The target is a STAS domain-containing protein from Blastopirellula, possibly a single domain of it.

Target sequence: MELHVVSHDGDVVQVAVSGRVTQDGSTRETEPISALIGLDAYQRTVLLNMQEADIIDSSGVGWLLTCHKRFNEANGKLIMFNMPQIVANVFKLMRLDSFFHIVANGEAAMRMAQGENRD

Starting nanobody binder, numbered sequentially along the chain: QVQLQESGGGLVQSGGSLRLSCAASRNLLSYSVIGWYRQAPGNQRELVASISSEGRTGYVDSVKGRFTISRDIAENTVYLQMNSLNPEDTAVYYCKGALLERGRASFYWGKGTQVTVSS

Folding the sequences together gives this model.
Amino acid sequence: MELHVVSHDGDVVQVAVSGRVTQDGSTRETEPISALIGLDAYQRTVLLNMQEADIIDSSGVGWLLTCHKRFNEANGKLIMFNMPQIVANVFKLMRLDSFFHIVANGEAAMRMAQGENRD
Amino acid sequence: QVQLQESGGGLVQSGGSLRLSCAASRNLLSYSVIGWYRQAPGNQRELVASISSEGRTGYVDSVKGRFTISRDIAENTVYLQMNSLNPEDTAVYYCKGALLERGRASFYWGKGTQVTVSS
Repeated sequence: MELHVVSHDGDVVQVAVSGRVTQDGSTRETEPISALIGLDAYQRTVLLNMQEADIIDSSGVGWLLTCHKRFNEANGKLIMFNMPQIVANVFKLMRLDSFFHIVANGEAAMRMAQGENRD
Repeated sequence: QVQLQESGGGLVQSGGSLRLSCAASRNLLSYSVIGWYRQAPGNQRELVASISSEGRTGYVDSVKGRFTISRDIAENTVYLQMNSLNPEDTAVYYCKGALLERGRASFYWGKGTQVTVSS
């Protein structure tokens, strides 16, 4: 799993994830988002582009659940978009597709970030 | 070659203060975030304070109000001012940078500096 910053202009941060969405390997870093963009990330709106995600495992789902909780506690928002069908199917089977903020594409993600929630 | 080098650790009495420095070999604005981590014996490293390329700061609750992260862009140095130290703050302190190149972050650790707080 690799995270990288796509854009950090203004109040919205765009991050992309690539490869296997997982937290196996290093247990020392349990908060990859704050390691990438700082501890104040959870107070902001972060758009997570899932287009390059190959697959997700149980530790990857756990990571996203922890992120969702941290964003909620800090009054920020995590919005995922461009979710590959394989990942979307996992979320639907686990009944997480309506629990997370998931939208189809970057335009919808930006609209949700700006308070326009039409999907 | 070490891209980040910590200094300023030492032995201090409870209630005392220390100022840690993290000298970067690259322009500070090339890092999306620089963070201070600490590792007490038997524990995992934990991120305690962070500063973004835009100057946004974040802290964990256990150090908020006592620790201040700051930077000097001209000196390529990030600081951690630690006040009201107690024995629970005893740890090796590491700086870590997310160096951003073409939208991708590479992570670099300093070698660490020991902080010991006596009762």

Every structure and effect described here comes from a computed prediction of the complex, not from measurement.

The first candidate, L29F in CDR1, leaves predicted binding essentially unchanged. Neither leucine nor the larger phenylalanine makes a lasting contact with the target, so the starting design remains the current lead.

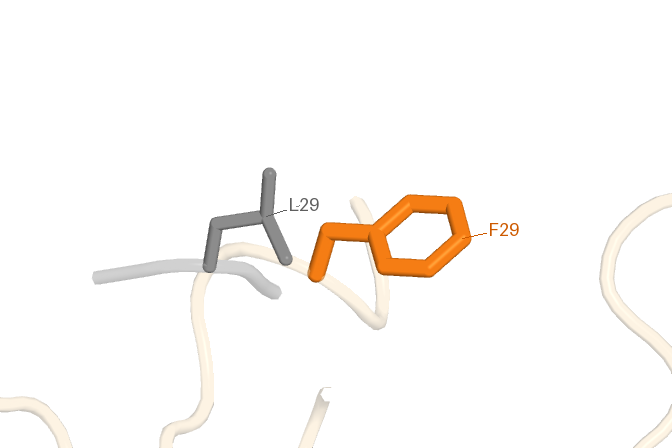
The L29F site, with the old side chain gray and the new one orange; target residues, blue in close-ups, are too distant to appear here. Throughout, dashed lines are the polar contacts of just the one model drawn; some don't hold up in repeat predictions, and the text doesn't count them.

With S52T in CDR2, predicted binding is stronger. Serine has no stable partner, whereas threonine brushes the target's Ile37, Gly38 and Asp40, and binder Leu100 now rests against target Val5. The added methyl group may help the loop settle against the target. This candidate becomes the current lead.

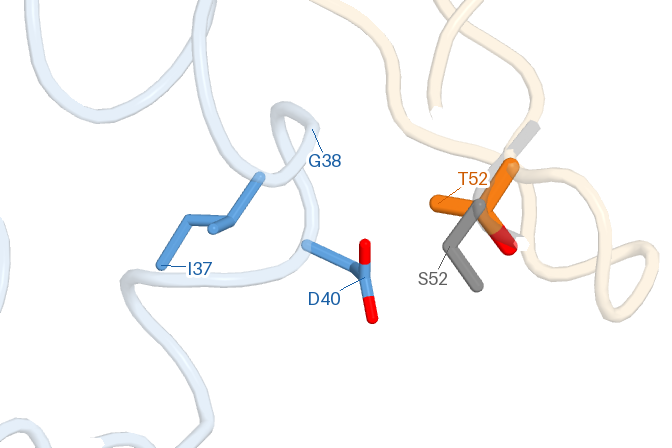
S52T beside target Ile37, Gly38 and Asp40.

G103R in CDR3 is expected to hurt. Binder Gly103 forms a backbone-to-backbone hydrogen bond with target Val5, while arginine lies against target Val6 instead. Glycine permits backbone shapes that other residues resist, and this loop may need that freedom.

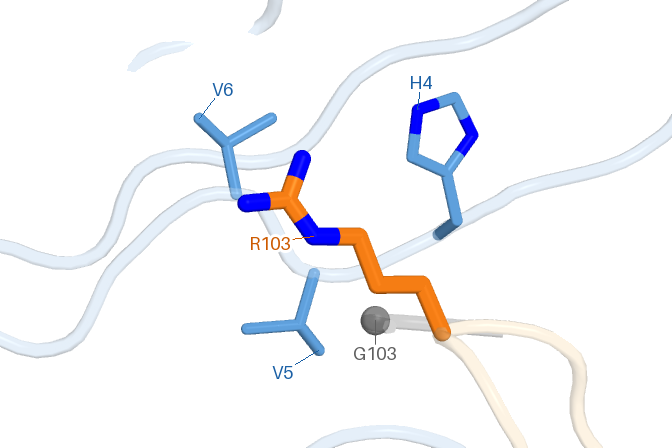
G103R with target His4, Val5 and Val6.

The CDR3 substitution F107V makes predicted binding much weaker. Binder Phe107 sits against Ala35 in a target helix, and with valine the binder cannot be placed reliably. The smaller side chain probably fails to cover the nonpolar surface that the ring reaches.

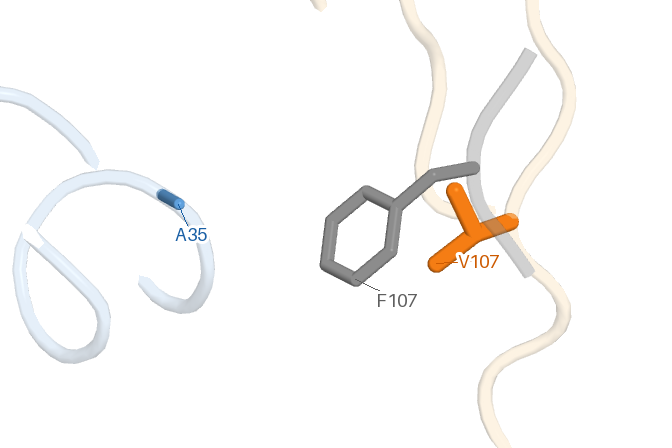
F107V near target Ala35.

R56Y in CDR2 is expected to hurt greatly. Binder Arg56 lies against target Asp40 and forms a salt bridge with it, despite the like charge of nearby target Arg44. Tyrosine cannot supply that positive charge, a plausible reason for the loss, although the candidate's binding arrangement is too uncertain to confirm it.

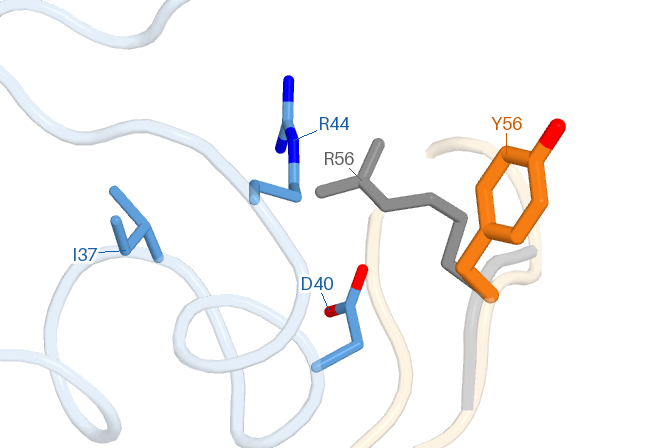
R56Y overlaid on the earlier design's pose, with target Ile37, Asp40 and Arg44.

Predicted binding falls sharply with V33P in CDR1. Binder Val33 nestles against target Ile37 and Gly38, but the proline candidate yields no dependable complex. Proline alters both side-chain shape and backbone geometry, and either could spoil a close fit.

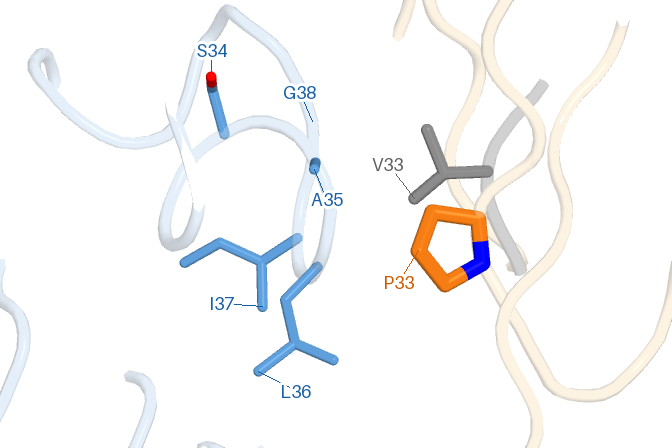
V33P facing the target stretch from Ser34 to Gly38.

Y59R in CDR2 strengthens predicted binding. Tyrosine and arginine both merely graze target Leu39, so the local contacts do not explain the gain. Elsewhere, the binder's framework residue Leu47 picks up a contact with target Glu31. The current lead now carries S52T+Y59R.

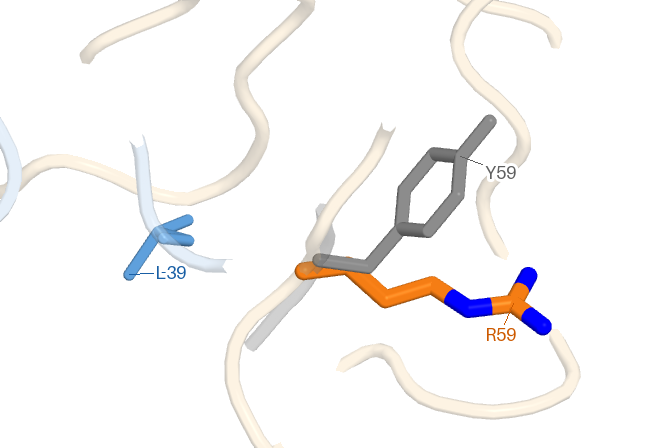
Y59R next to target Leu39.

Tried again on this new background, G103R gives weaker predicted binding. This time arginine keeps the backbone hydrogen bond with target Val5 and also leans on Val5 and Val6. Loss of that bond therefore cannot explain both arginine results, which points toward a preference for glycine itself.

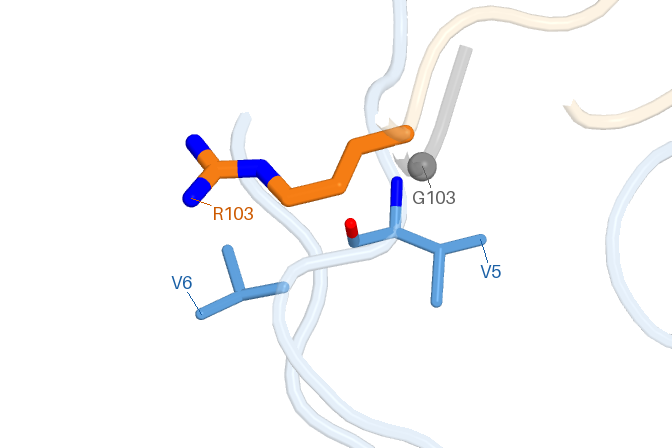
G103R with target Val5 and Val6.

At the same position, G103L makes predicted binding far weaker. The backbone pairing with target Val5 gives way to a backbone hydrogen bond to target His4. Since charged and nonpolar replacements both do poorly, added bulk or lost flexibility is a likelier cause than charge.

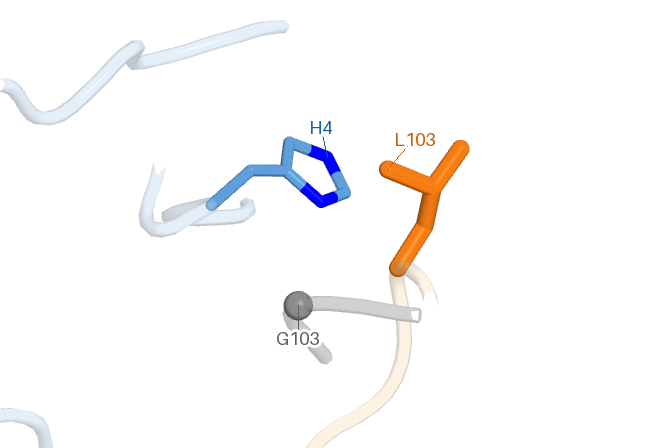
G103L near target His4, with the old binder overlaid on the new pose.

The candidate V33L+E54K is expected to hurt severely. In the current lead, Val33 fits against target Ile37 and Gly38, and Glu54 in CDR2 just reaches target His8. The candidate has no trustworthy placement. Leucine may crowd the target, or the charge reversal may be unfavorable, but the two effects cannot be separated.

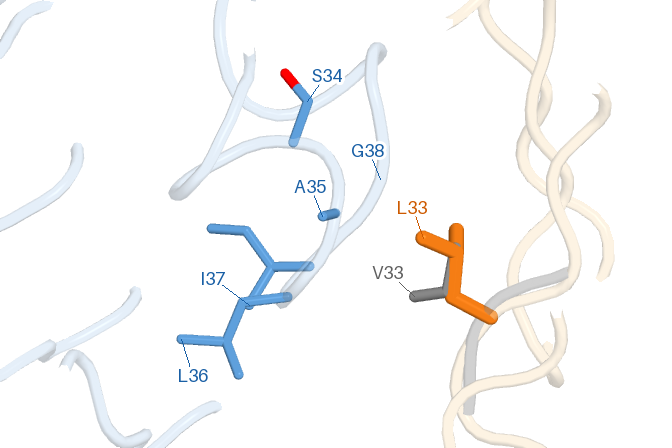
V33L overlaid on the earlier design's pose, with target Ser34 through Gly38.

For E54N+R104I, predicted binding is much weaker. Binder Arg104 in CDR3 forms a salt bridge with target Glu2 and lies against His4, whereas isoleucine only skims His4. Binder Asn54 has no persistent contact, and Leu47 leaves target Glu31. The lost charge pair may matter, though neither substitution is tested alone.

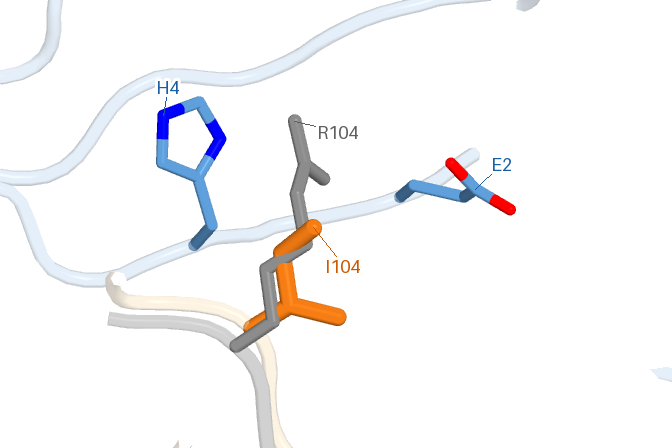
R104I with target Glu2 and His4.

Combining two CDR3 substitutions, G103N+A105V, weakens predicted binding greatly. Binder Val105 meets target Leu36 more fully than alanine does, and Glu54 gains a hydrogen bond to target His8. However, binder Asn103 loses the pairing with target Val5 and only brushes His4, while Arg104 loses its salt bridge to target Glu2. The result fits a need for glycine at 103, although valine may contribute.

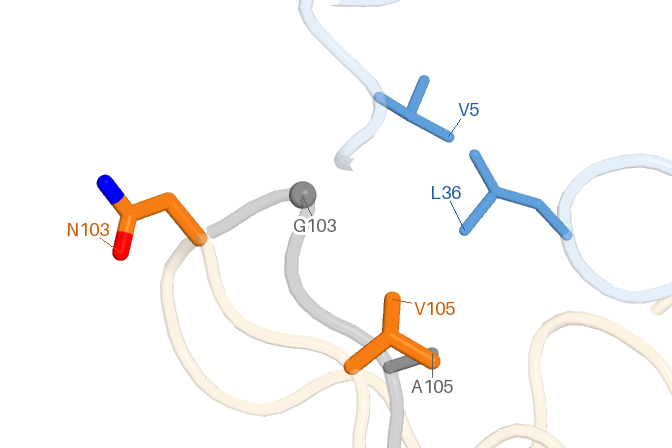
G103N+A105V with target Val5 and Leu36.

T57I+L100Q, spanning CDR2 and CDR3, is expected to help. Binder position 57 stays in marginal contact with target Asp40. Gln100 keeps leucine's packing against target Val5 and adds a hydrogen bond to its backbone, something a hydrocarbon side chain cannot do.

The wider interface shifts too. Binder Ser32 gains a hydrogen bond to the backbone of target Leu36, binder Val33 settles against that same leucine, and Glu54 rests on target His8. Framework residues Tyr37 and Leu47 lose their contacts with target Glu29 and Glu31, respectively. Either substitution could contribute, and both join the current lead.

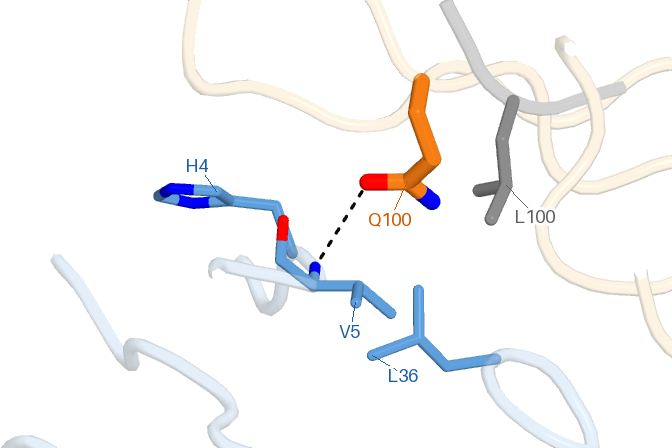
L100Q with target His4, Val5 and Leu36.

Predicted binding is weaker with L28I+Q100L. Binder position 28 in CDR1 has no stable contact in either form. The restored Leu100 still meets target Val5 but lacks the hydrogen bond, and the newly gained contacts of binder Ser32, Val33 and Glu54 disappear. Binder Gly103 regains its pairing with target Val5, and Arg104 its contacts with target Glu2 and His4, without making up the difference. This suggests that Gln100 matters, although an effect of L28I is not excluded.

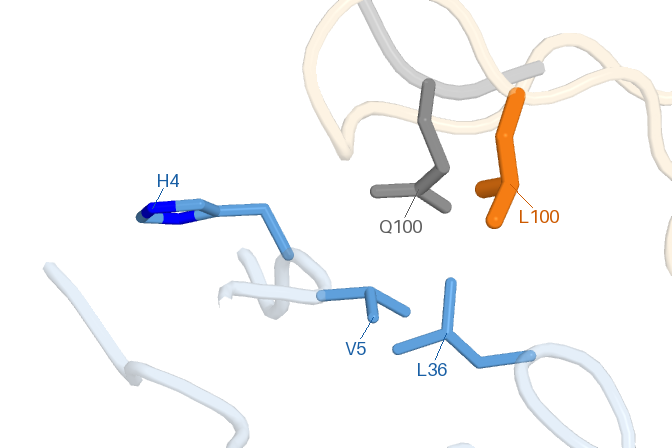
Q100L with target His4, Val5 and Leu36.

I57N in CDR2 is expected to hurt badly. Isoleucine only grazes target Asp40, and asparagine keeps no regular contact. Binder Ser50 gains packing against target Leu39, but Ala98 and Phe107 both lose theirs against target Leu36. So large an effect from a peripheral residue may be indirect, perhaps acting through the shape of CDR2.

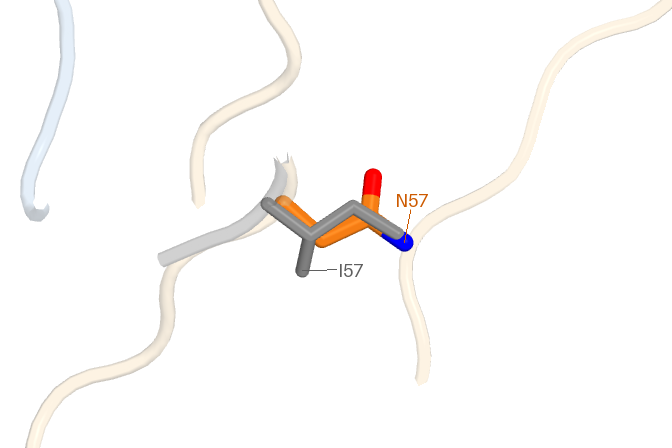
The I57N site, with no target residue near enough to draw.

S32F in CDR1 gives weaker predicted binding. Serine's hydrogen bond to the backbone of target Leu36 is exchanged for a ring contact with target Val5, and binder Gln100 gains contact with target His4. Meanwhile, binder Val33 parts from target Ile37, Ala98 parts from target Leu36, and Glu54 loses a salt bridge to target Arg44. A small hydrogen-bonding side chain seems to suit this position better, and Ser32 is retained.

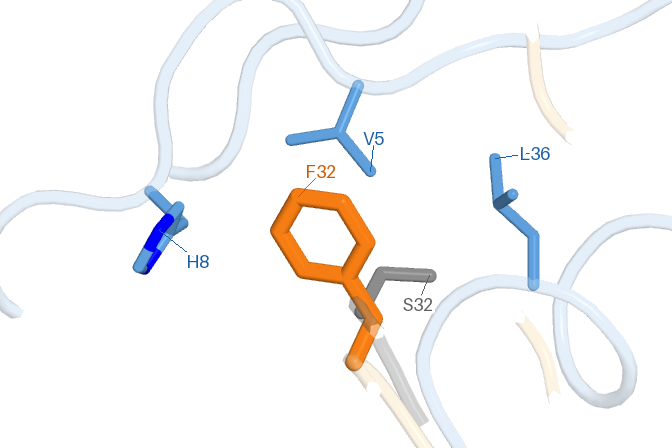
S32F with target Val5, His8 and Leu36.

The best design overall carries S52T+T57I+Y59R+L100Q. Its predicted binding is far stronger than that of the starting nanobody, and its interface is modelled with confidence.

Final sequence: QVQLQESGGGLVQSGGSLRLSCAASRNLLSYSVIGWYRQAPGNQRELVASITSEGRIGRVDSVKGRFTISRDIAENTVYLQMNSLNPEDTAVYYCKGALQERGRASFYWGKGTQVTVSS

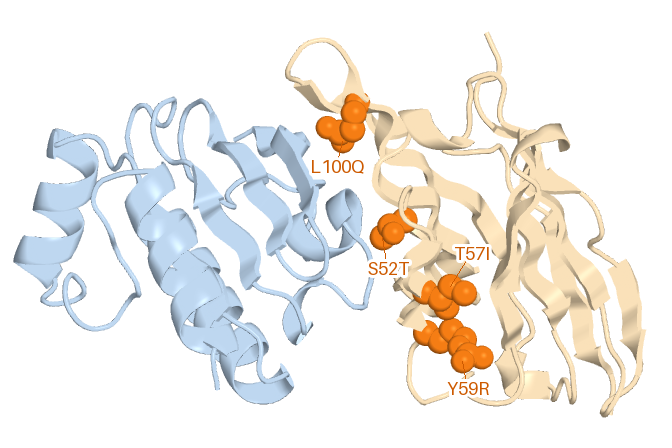
The whole final complex, with the target pale blue, the binder pale orange and the side chains that differ from the start as orange spheres.

Against this target, the predictions favor close nonpolar packing over the helical stretch from Ser34 to Ile37 and the adjoining Gly38 and Leu39. Binder Val33, Leu47, Val60, Ala98 and the aromatic Phe107 supply it. They also favor polar side chains that reach the target's backbone: binder Ser32 to target Leu36, Ser50 to target Leu39, and Gln100 to Val5 in a target strand. Next to that strand, binder Gly103 and Ala105 meet target His4.

Complementary charges complete the modelled site, with binder Arg56 pairing with target Asp11 and Asp40, Glu54 with target Arg44, and Lys96 with target Glu29. Binder Thr52, Ile57 and Arg59 are favored even though they make little direct contact.

In the binder, the predictions argue against replacing Gly103, shrinking Phe107 to valine, or placing phenylalanine at 32, proline at 33, tyrosine at 56 or asparagine at 57. They favor new contacts that preserve the fit around target Leu36 and the flexible glycine in CDR3.